Reading a minibinder interface on a Roadblock/LC7 protein

The binder covers a largely nonpolar surface made of a helix, a neighboring strand and the loop between them. This surface belongs to the target, a Roadblock/LC7 domain-containing protein from Epibacterium ulvae. Every structure and binding outcome here is computed rather than measured.

Target sequence: MTPQRSRRAIEQELTAIRASAMGCGLVAFGDLKTQSVLAESRDAIWKGAQLERLFTEACQALSLLEHVAGQPDHLVALAPDEARIFVRHRHDIIMLAGADLTEMQALIPKVRDILHIGAT

Starting minibinder, 65 residues: METYTVEMTFEKVNEDQAREIARIAAKFSGKKVLSISHELRELPPEDPNKPPRYHVRVTITVEED

In silico complex, binder last:
Amino acid sequence: MTPQRSRRAIEQELTAIRASAMGCGLVAFGDLKTQSVLAESRDAIWKGAQLERLFTEACQALSLLEHVAGQPDHLVALAPDEARIFVRHRHDIIMLAGADLTEMQALIPKVRDILHIGAT
Amino acid sequence: METYTVEMTFEKVNEDQAREIARIAAKFSGKKVLSISHELRELPPEDPNKPPRYHVRVTITVEED
């Protein structure tokens, strides 16, 4: 039986992750099938519509990748001033976004714990 | 002109698949794509009992807004 987590519990975990790295301004959890954000923690500069758009586009791209070569463990997207990391387990996705790739990459083990990657 | 980089690691990818992955990865920029290039590299396995993995780096040049 898979333990069921509440939205509040998930958002507390996301906030703890975001707070542990000064260079991370967004942590979002969502569903690949519905392409929807289910829980999030973000700095005030992030707009909800911007988050939803990026998450939807990422889900569409990840779905296309499955038809080509399977799913990567995680995906890193780098622009000059912003890094984004997407971690997927089954249909669950966590998105990180912020200014410092190195700090955000260090968060990946905590993100994998939330997604139960490597349990059992 | 701006440059985006997308990096991914897969269990198995050949060159033809890497090219299609590069096309899909370009969607992450959200801008008009001017050029796409990729690099495919085999990584040594973390565990000698596991197959090697493959790293794809995609470089995307886009039009500035």

The binder's first strand forms backbone hydrogen bonds with target Val76 and Leu78, while its first helix lies against target Ala61, Leu64, Leu65 and Val68. Each round mutates the parent sequence, the best design so far, and only improvements carry forward.

Round 1. Problem: Does M8V weaken the interaction with the target?

Solution: No, the predicted interaction is essentially unaffected, and the parent sequence stays. In the binder's first strand, Met8 reaches target Leu65, Pro72 and Leu75. The shorter valine keeps only Pro72, so the extra reach seems dispensable.

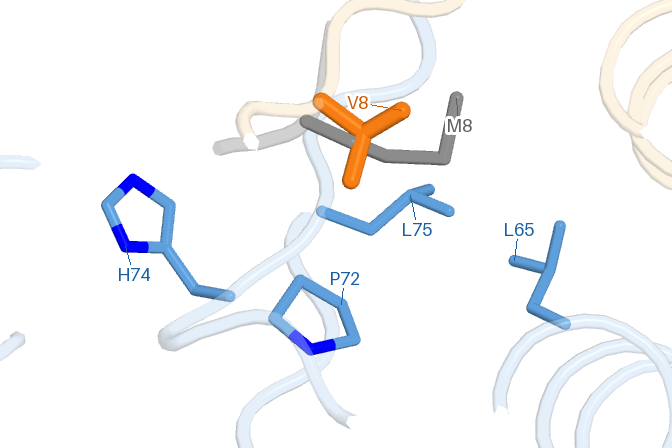
M8V, with the old side chain gray, the new one orange, and target Leu65, Pro72, His74 and Leu75 blue. Throughout, dashed lines are the polar contacts of just the one model drawn; the text follows the consensus of the predictions, so the two can differ.

Round 2. Problem: Do Y4F and T5I together affect binding?

Solution: They seem to: predicted binding improves, and both carry forward. On the binder's first strand, Phe4 adds target Ala77 and Leu78 to tyrosine's contact with Ala79. Binder Ile5 keeps threonine's backbone bond and contact with target Leu78. Both mutations remove a hydroxyl beside nonpolar residues, but neither is tested alone.

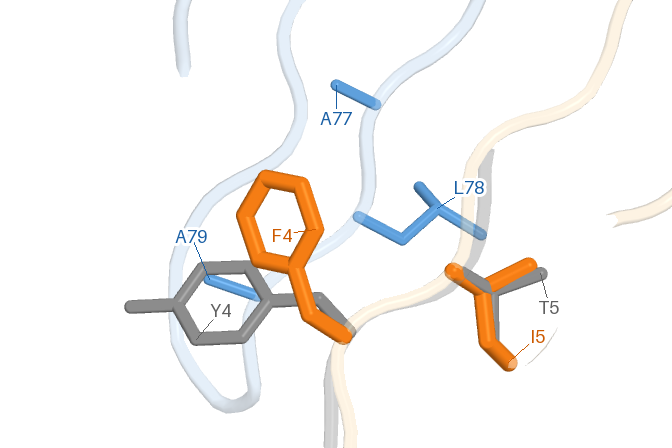
Y4F and T5I beside target Ala77, Leu78 and Ala79.

Round 3. Problem: Does Q17L leave binding better or worse than the parent sequence's?

Solution: Far worse, by prediction. In the binder's helix, Gln17 rests against target Val68 and hydrogen-bonds to its backbone. Leucine's side chain cannot make that bond, which may be why the variant has no reliable placement.

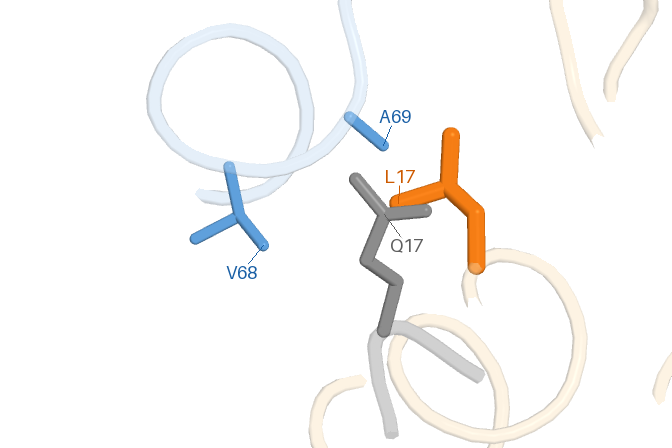
Q17L near target Val68 and Ala69.

Round 4. Problem: True or false: would G28, from the mutation F28G, let the binder outperform the parent sequence?

Solution: False, it is expected to underperform. The binder's helical Phe28 nestles among target Ala58, Ala61, Leu75 and Phe86. Glycine only grazes target Glu57, presumably leaving that pocket empty.

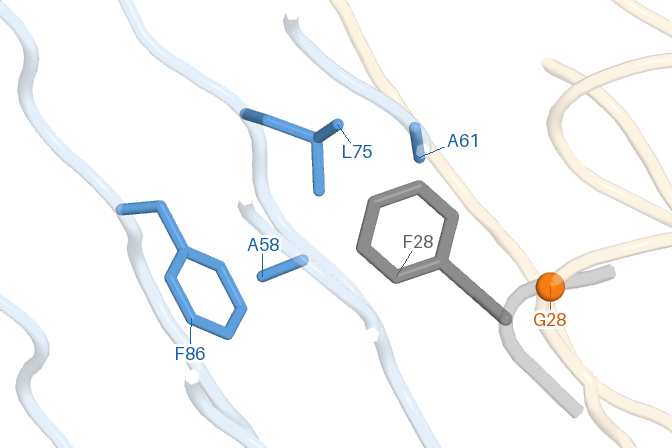
F28G with target Ala58, Ala61, Leu75 and Phe86.

Round 5. Problem: Do V6I, K12V and Q17N weaken the interaction?

Solution: Yes, the modelled interaction weakens. Binder Ile6 adds target Ala77 to Leu75, and binder loop position 12 brushes target Ala69 either way. Binder Asn17 keeps the hydrogen bond to target Val68 but no longer rests against it. That loss is plausibly costly, though the effects cannot be separated.

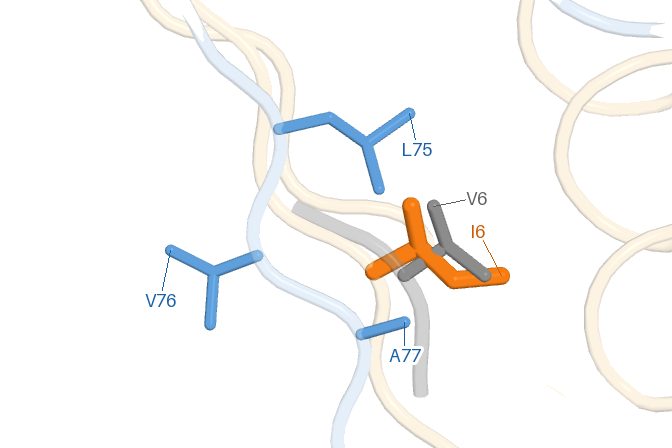
V6I beside target Leu75, Val76 and Ala77.

Round 6. Problem: Do I5T, E7L and I36V affect binding?

Solution: They seem to: predicted binding weakens. Binder position 5 keeps its contacts with target Leu78, binder Leu7 gains nonpolar contact with target Val76, and position 36, in the binder's second strand, has no lasting target contact. These contacts do not explain the decline.

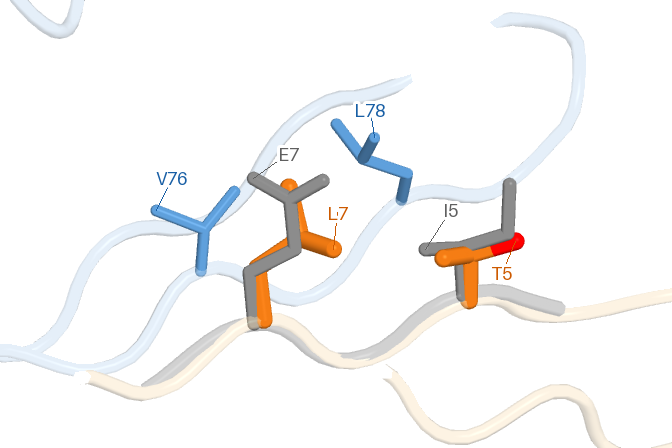
E7L and I5T with target Val76 and Leu78.

Round 7. Problem: Does E7L alone leave binding better or worse?

Solution: Neither; computed binding looks about equal, so it is not kept. Leucine preserves glutamate's backbone bond to target Val76 and also leans on that residue. The previous decline therefore probably involves I5T, I36V or both.

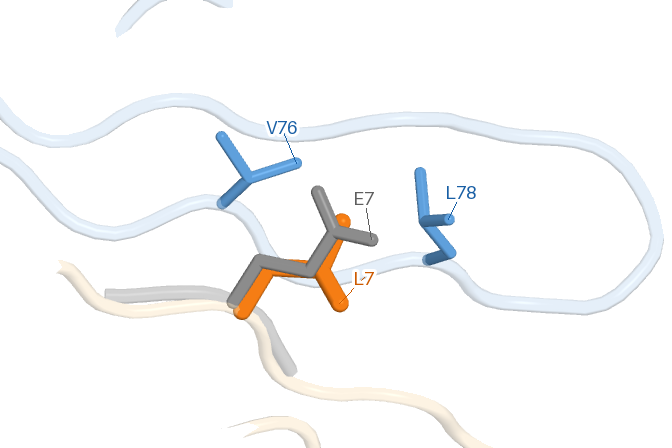
E7L beside target Val76 and Leu78.

Round 8. Problem: True or false: V6D with M8I would outperform the parent sequence.

Solution: False, it is predicted to underperform by far. Binder Val6 loses its hold on target Leu75, and aspartate merely skims target Val76, Ala77 and Leu78. Binder Ile8 keeps target Leu65 and Leu75 but loses Pro72. Since position 8 tolerates valine, a charge against this nonpolar strand is the likelier cause.

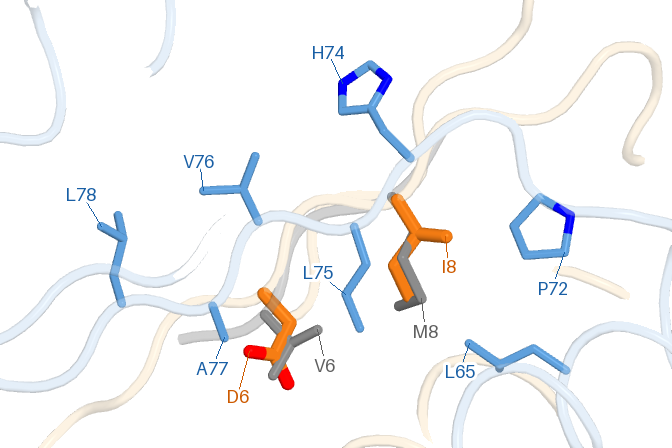
M8I and V6D with target Leu65, Pro72 and His74 through Leu78.

Round 9. Problem: Does V6L weaken the interaction?

Solution: Yes, the predicted interaction weakens greatly. Leucine meets target Ala77 instead of Leu75, and binder Met8 loses target Leu65. Being nonpolar is apparently not enough here; size and branching seem to matter too.

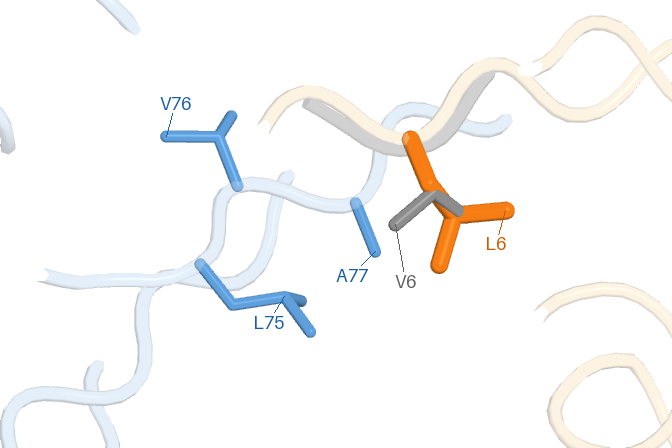
V6L beside target Leu75, Val76 and Ala77.

Round 10. Problem: Does T9I affect binding?

Solution: It seems to: modelled binding weakens. In the binder's first strand, Thr9 touches target Asp73 and shares a backbone hydrogen bond with it. Isoleucine loses that bond and only brushes target Pro72 and Asp73, perhaps because a greasy side chain suits an acidic neighbor poorly.

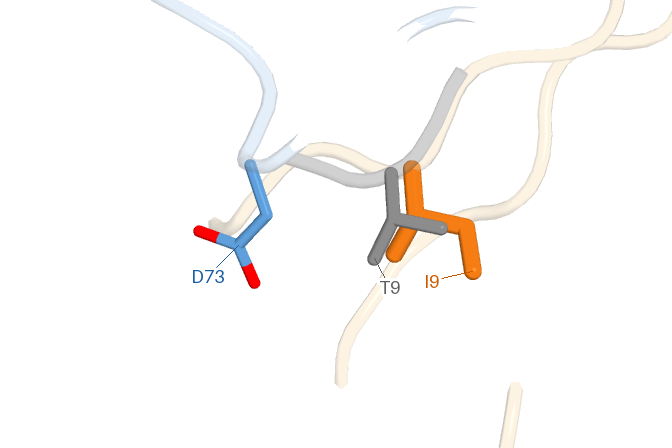
T9I next to target Asp73.

Round 11. Problem: Do M1H, E7L and K27R leave binding better or worse?

Solution: Better, by prediction, and all three join the parent sequence. Binder position 1 has no lasting target contact either way, and binder Leu7 again leans on target Val76. In the binder's helix, Lys27 barely reaches target Leu64, whereas arginine forms a salt bridge with target Glu57 and a hydrogen bond with Gln60. These polar links could explain the gain, but K27R is not isolated.

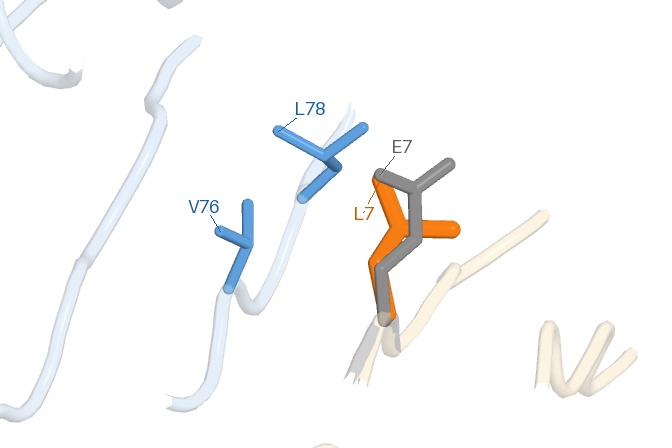
E7L with target Val76 and Leu78.

Round 12. Problem: True or false: F4Y would outperform the parent sequence.

Solution: False, the two are expected to tie, and binder Phe4 stays. Tyrosine keeps target Ala79 and trades Ala77 and Leu78 for Pro80. Either ring seems acceptable, which hints that T5I matters in round 2.

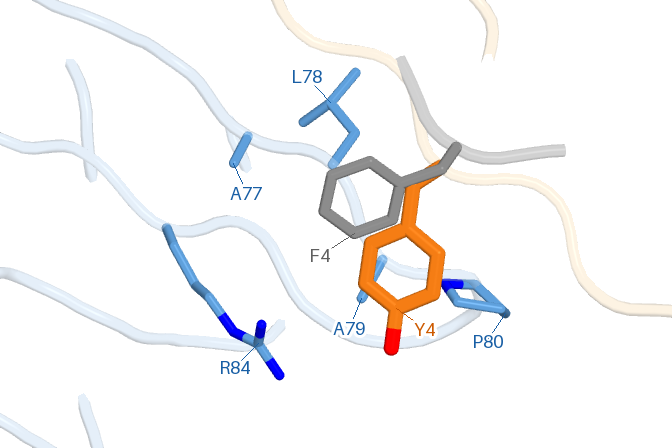
F4Y near target Ala77 through Pro80 and Arg84.

Round 13. Problem: Does F28M weaken the interaction?

Solution: No, the predicted interaction tightens, and the mutation carries forward. Methionine touches the same target residues as phenylalanine: Ala58, Ala61, Leu75 and Phe86. Contacts alone do not explain the gain, though a flexible chain may fit the pocket more comfortably.

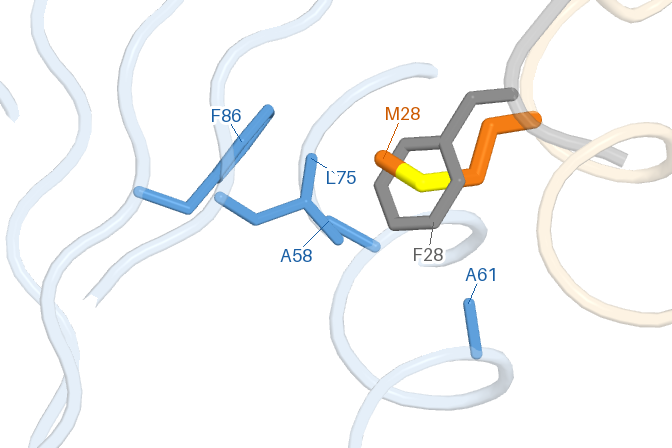
F28M among target Ala58, Ala61, Leu75 and Phe86.

Round 14. Problem: Do E2D, I24L and R53S affect binding?

Solution: They seem to: computed binding weakens. Binder Asp2 still meets target Pro80. The binder's helical Leu24 keeps target Leu64 and Leu65 but loses Ala61, and Ser53, in the binder's third strand, gives up arginine's salt bridge with target Asp73. Either loss could contribute.

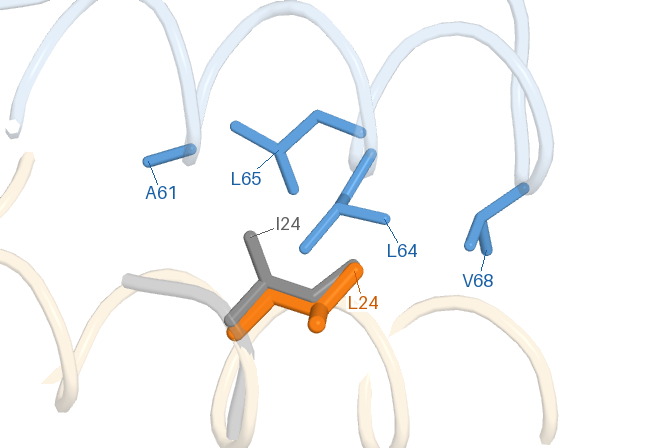
I24L against target Ala61, Leu64, Leu65 and Val68.

Round 15. Problem: Does I21V leave binding better or worse?

Solution: Neither; predicted binding looks about equal, and binder Ile21 stays. Valine still reaches target Leu65 from the binder's helix, so the extra carbon appears unnecessary.

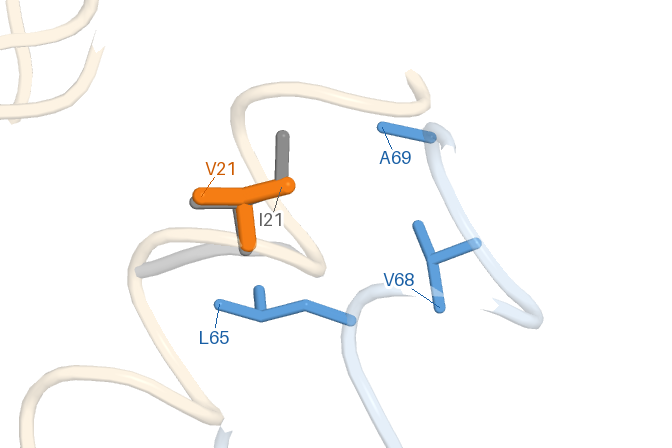
I21V near target Leu65, Val68 and Ala69.

Round 16. Problem: True or false: I24M would outperform the parent sequence.

Solution: False, it is predicted to fall far short. Methionine keeps target Leu64 and Leu65 and gains Val68 but, like leucine, loses Ala61. Isoleucine's branch near the backbone may fill the space beside that small residue.

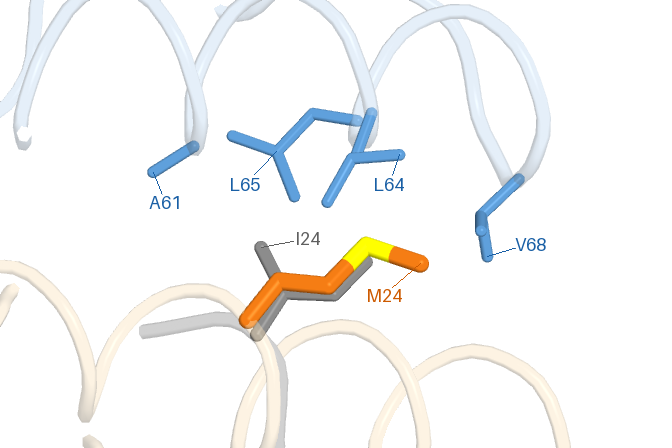
I24M against target Ala61, Leu64, Leu65 and Val68.

The best design comes from round 13 and carries M1H, Y4F, T5I, E7L, K27R and F28M. It is predicted to bind far better than the start, with a confidently modelled interface.

Final sequence: HETFIVLMTFEKVNEDQAREIARIAARMSGKKVLSISHELRELPPEDPNKPPRYHVRVTITVEED

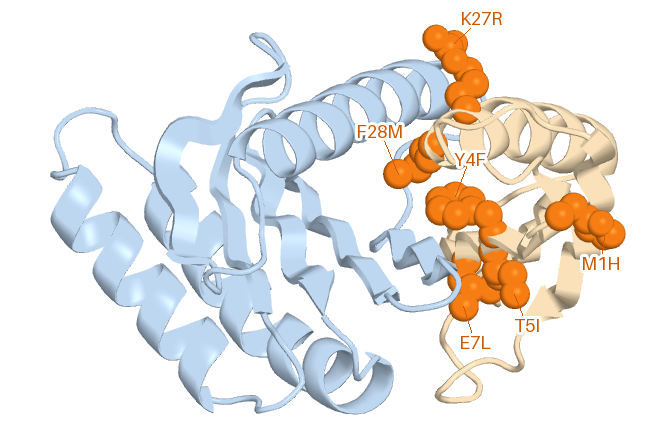
The final complex, with the target pale blue, the binder pale orange, and side chains that differ from the start as orange spheres.

The predictions favor a binder strand paired with the backbone of target Asp73, Val76 and Leu78. Along that binder strand, they favor an aromatic ring at 4, probably isoleucine at 5, valine at 6 facing target Leu75, and threonine at 9. Binder positions 7 and 8 look more forgiving.

On the binder's helix, they favor Gln17 bonded to target Val68, isoleucine or valine at 21, Ile24 reaching target Ala61, and Met28 filling the pocket by target Phe86. Binder Arg27 and Arg53 may help near the target's acidic residues, but neither is tested alone, and Arg27's links are not among the final design's modelled contacts. The changes to avoid in the binder are leucine or probably aspartate at 6, isoleucine at 9, leucine at 17, methionine at 24 and glycine at 28.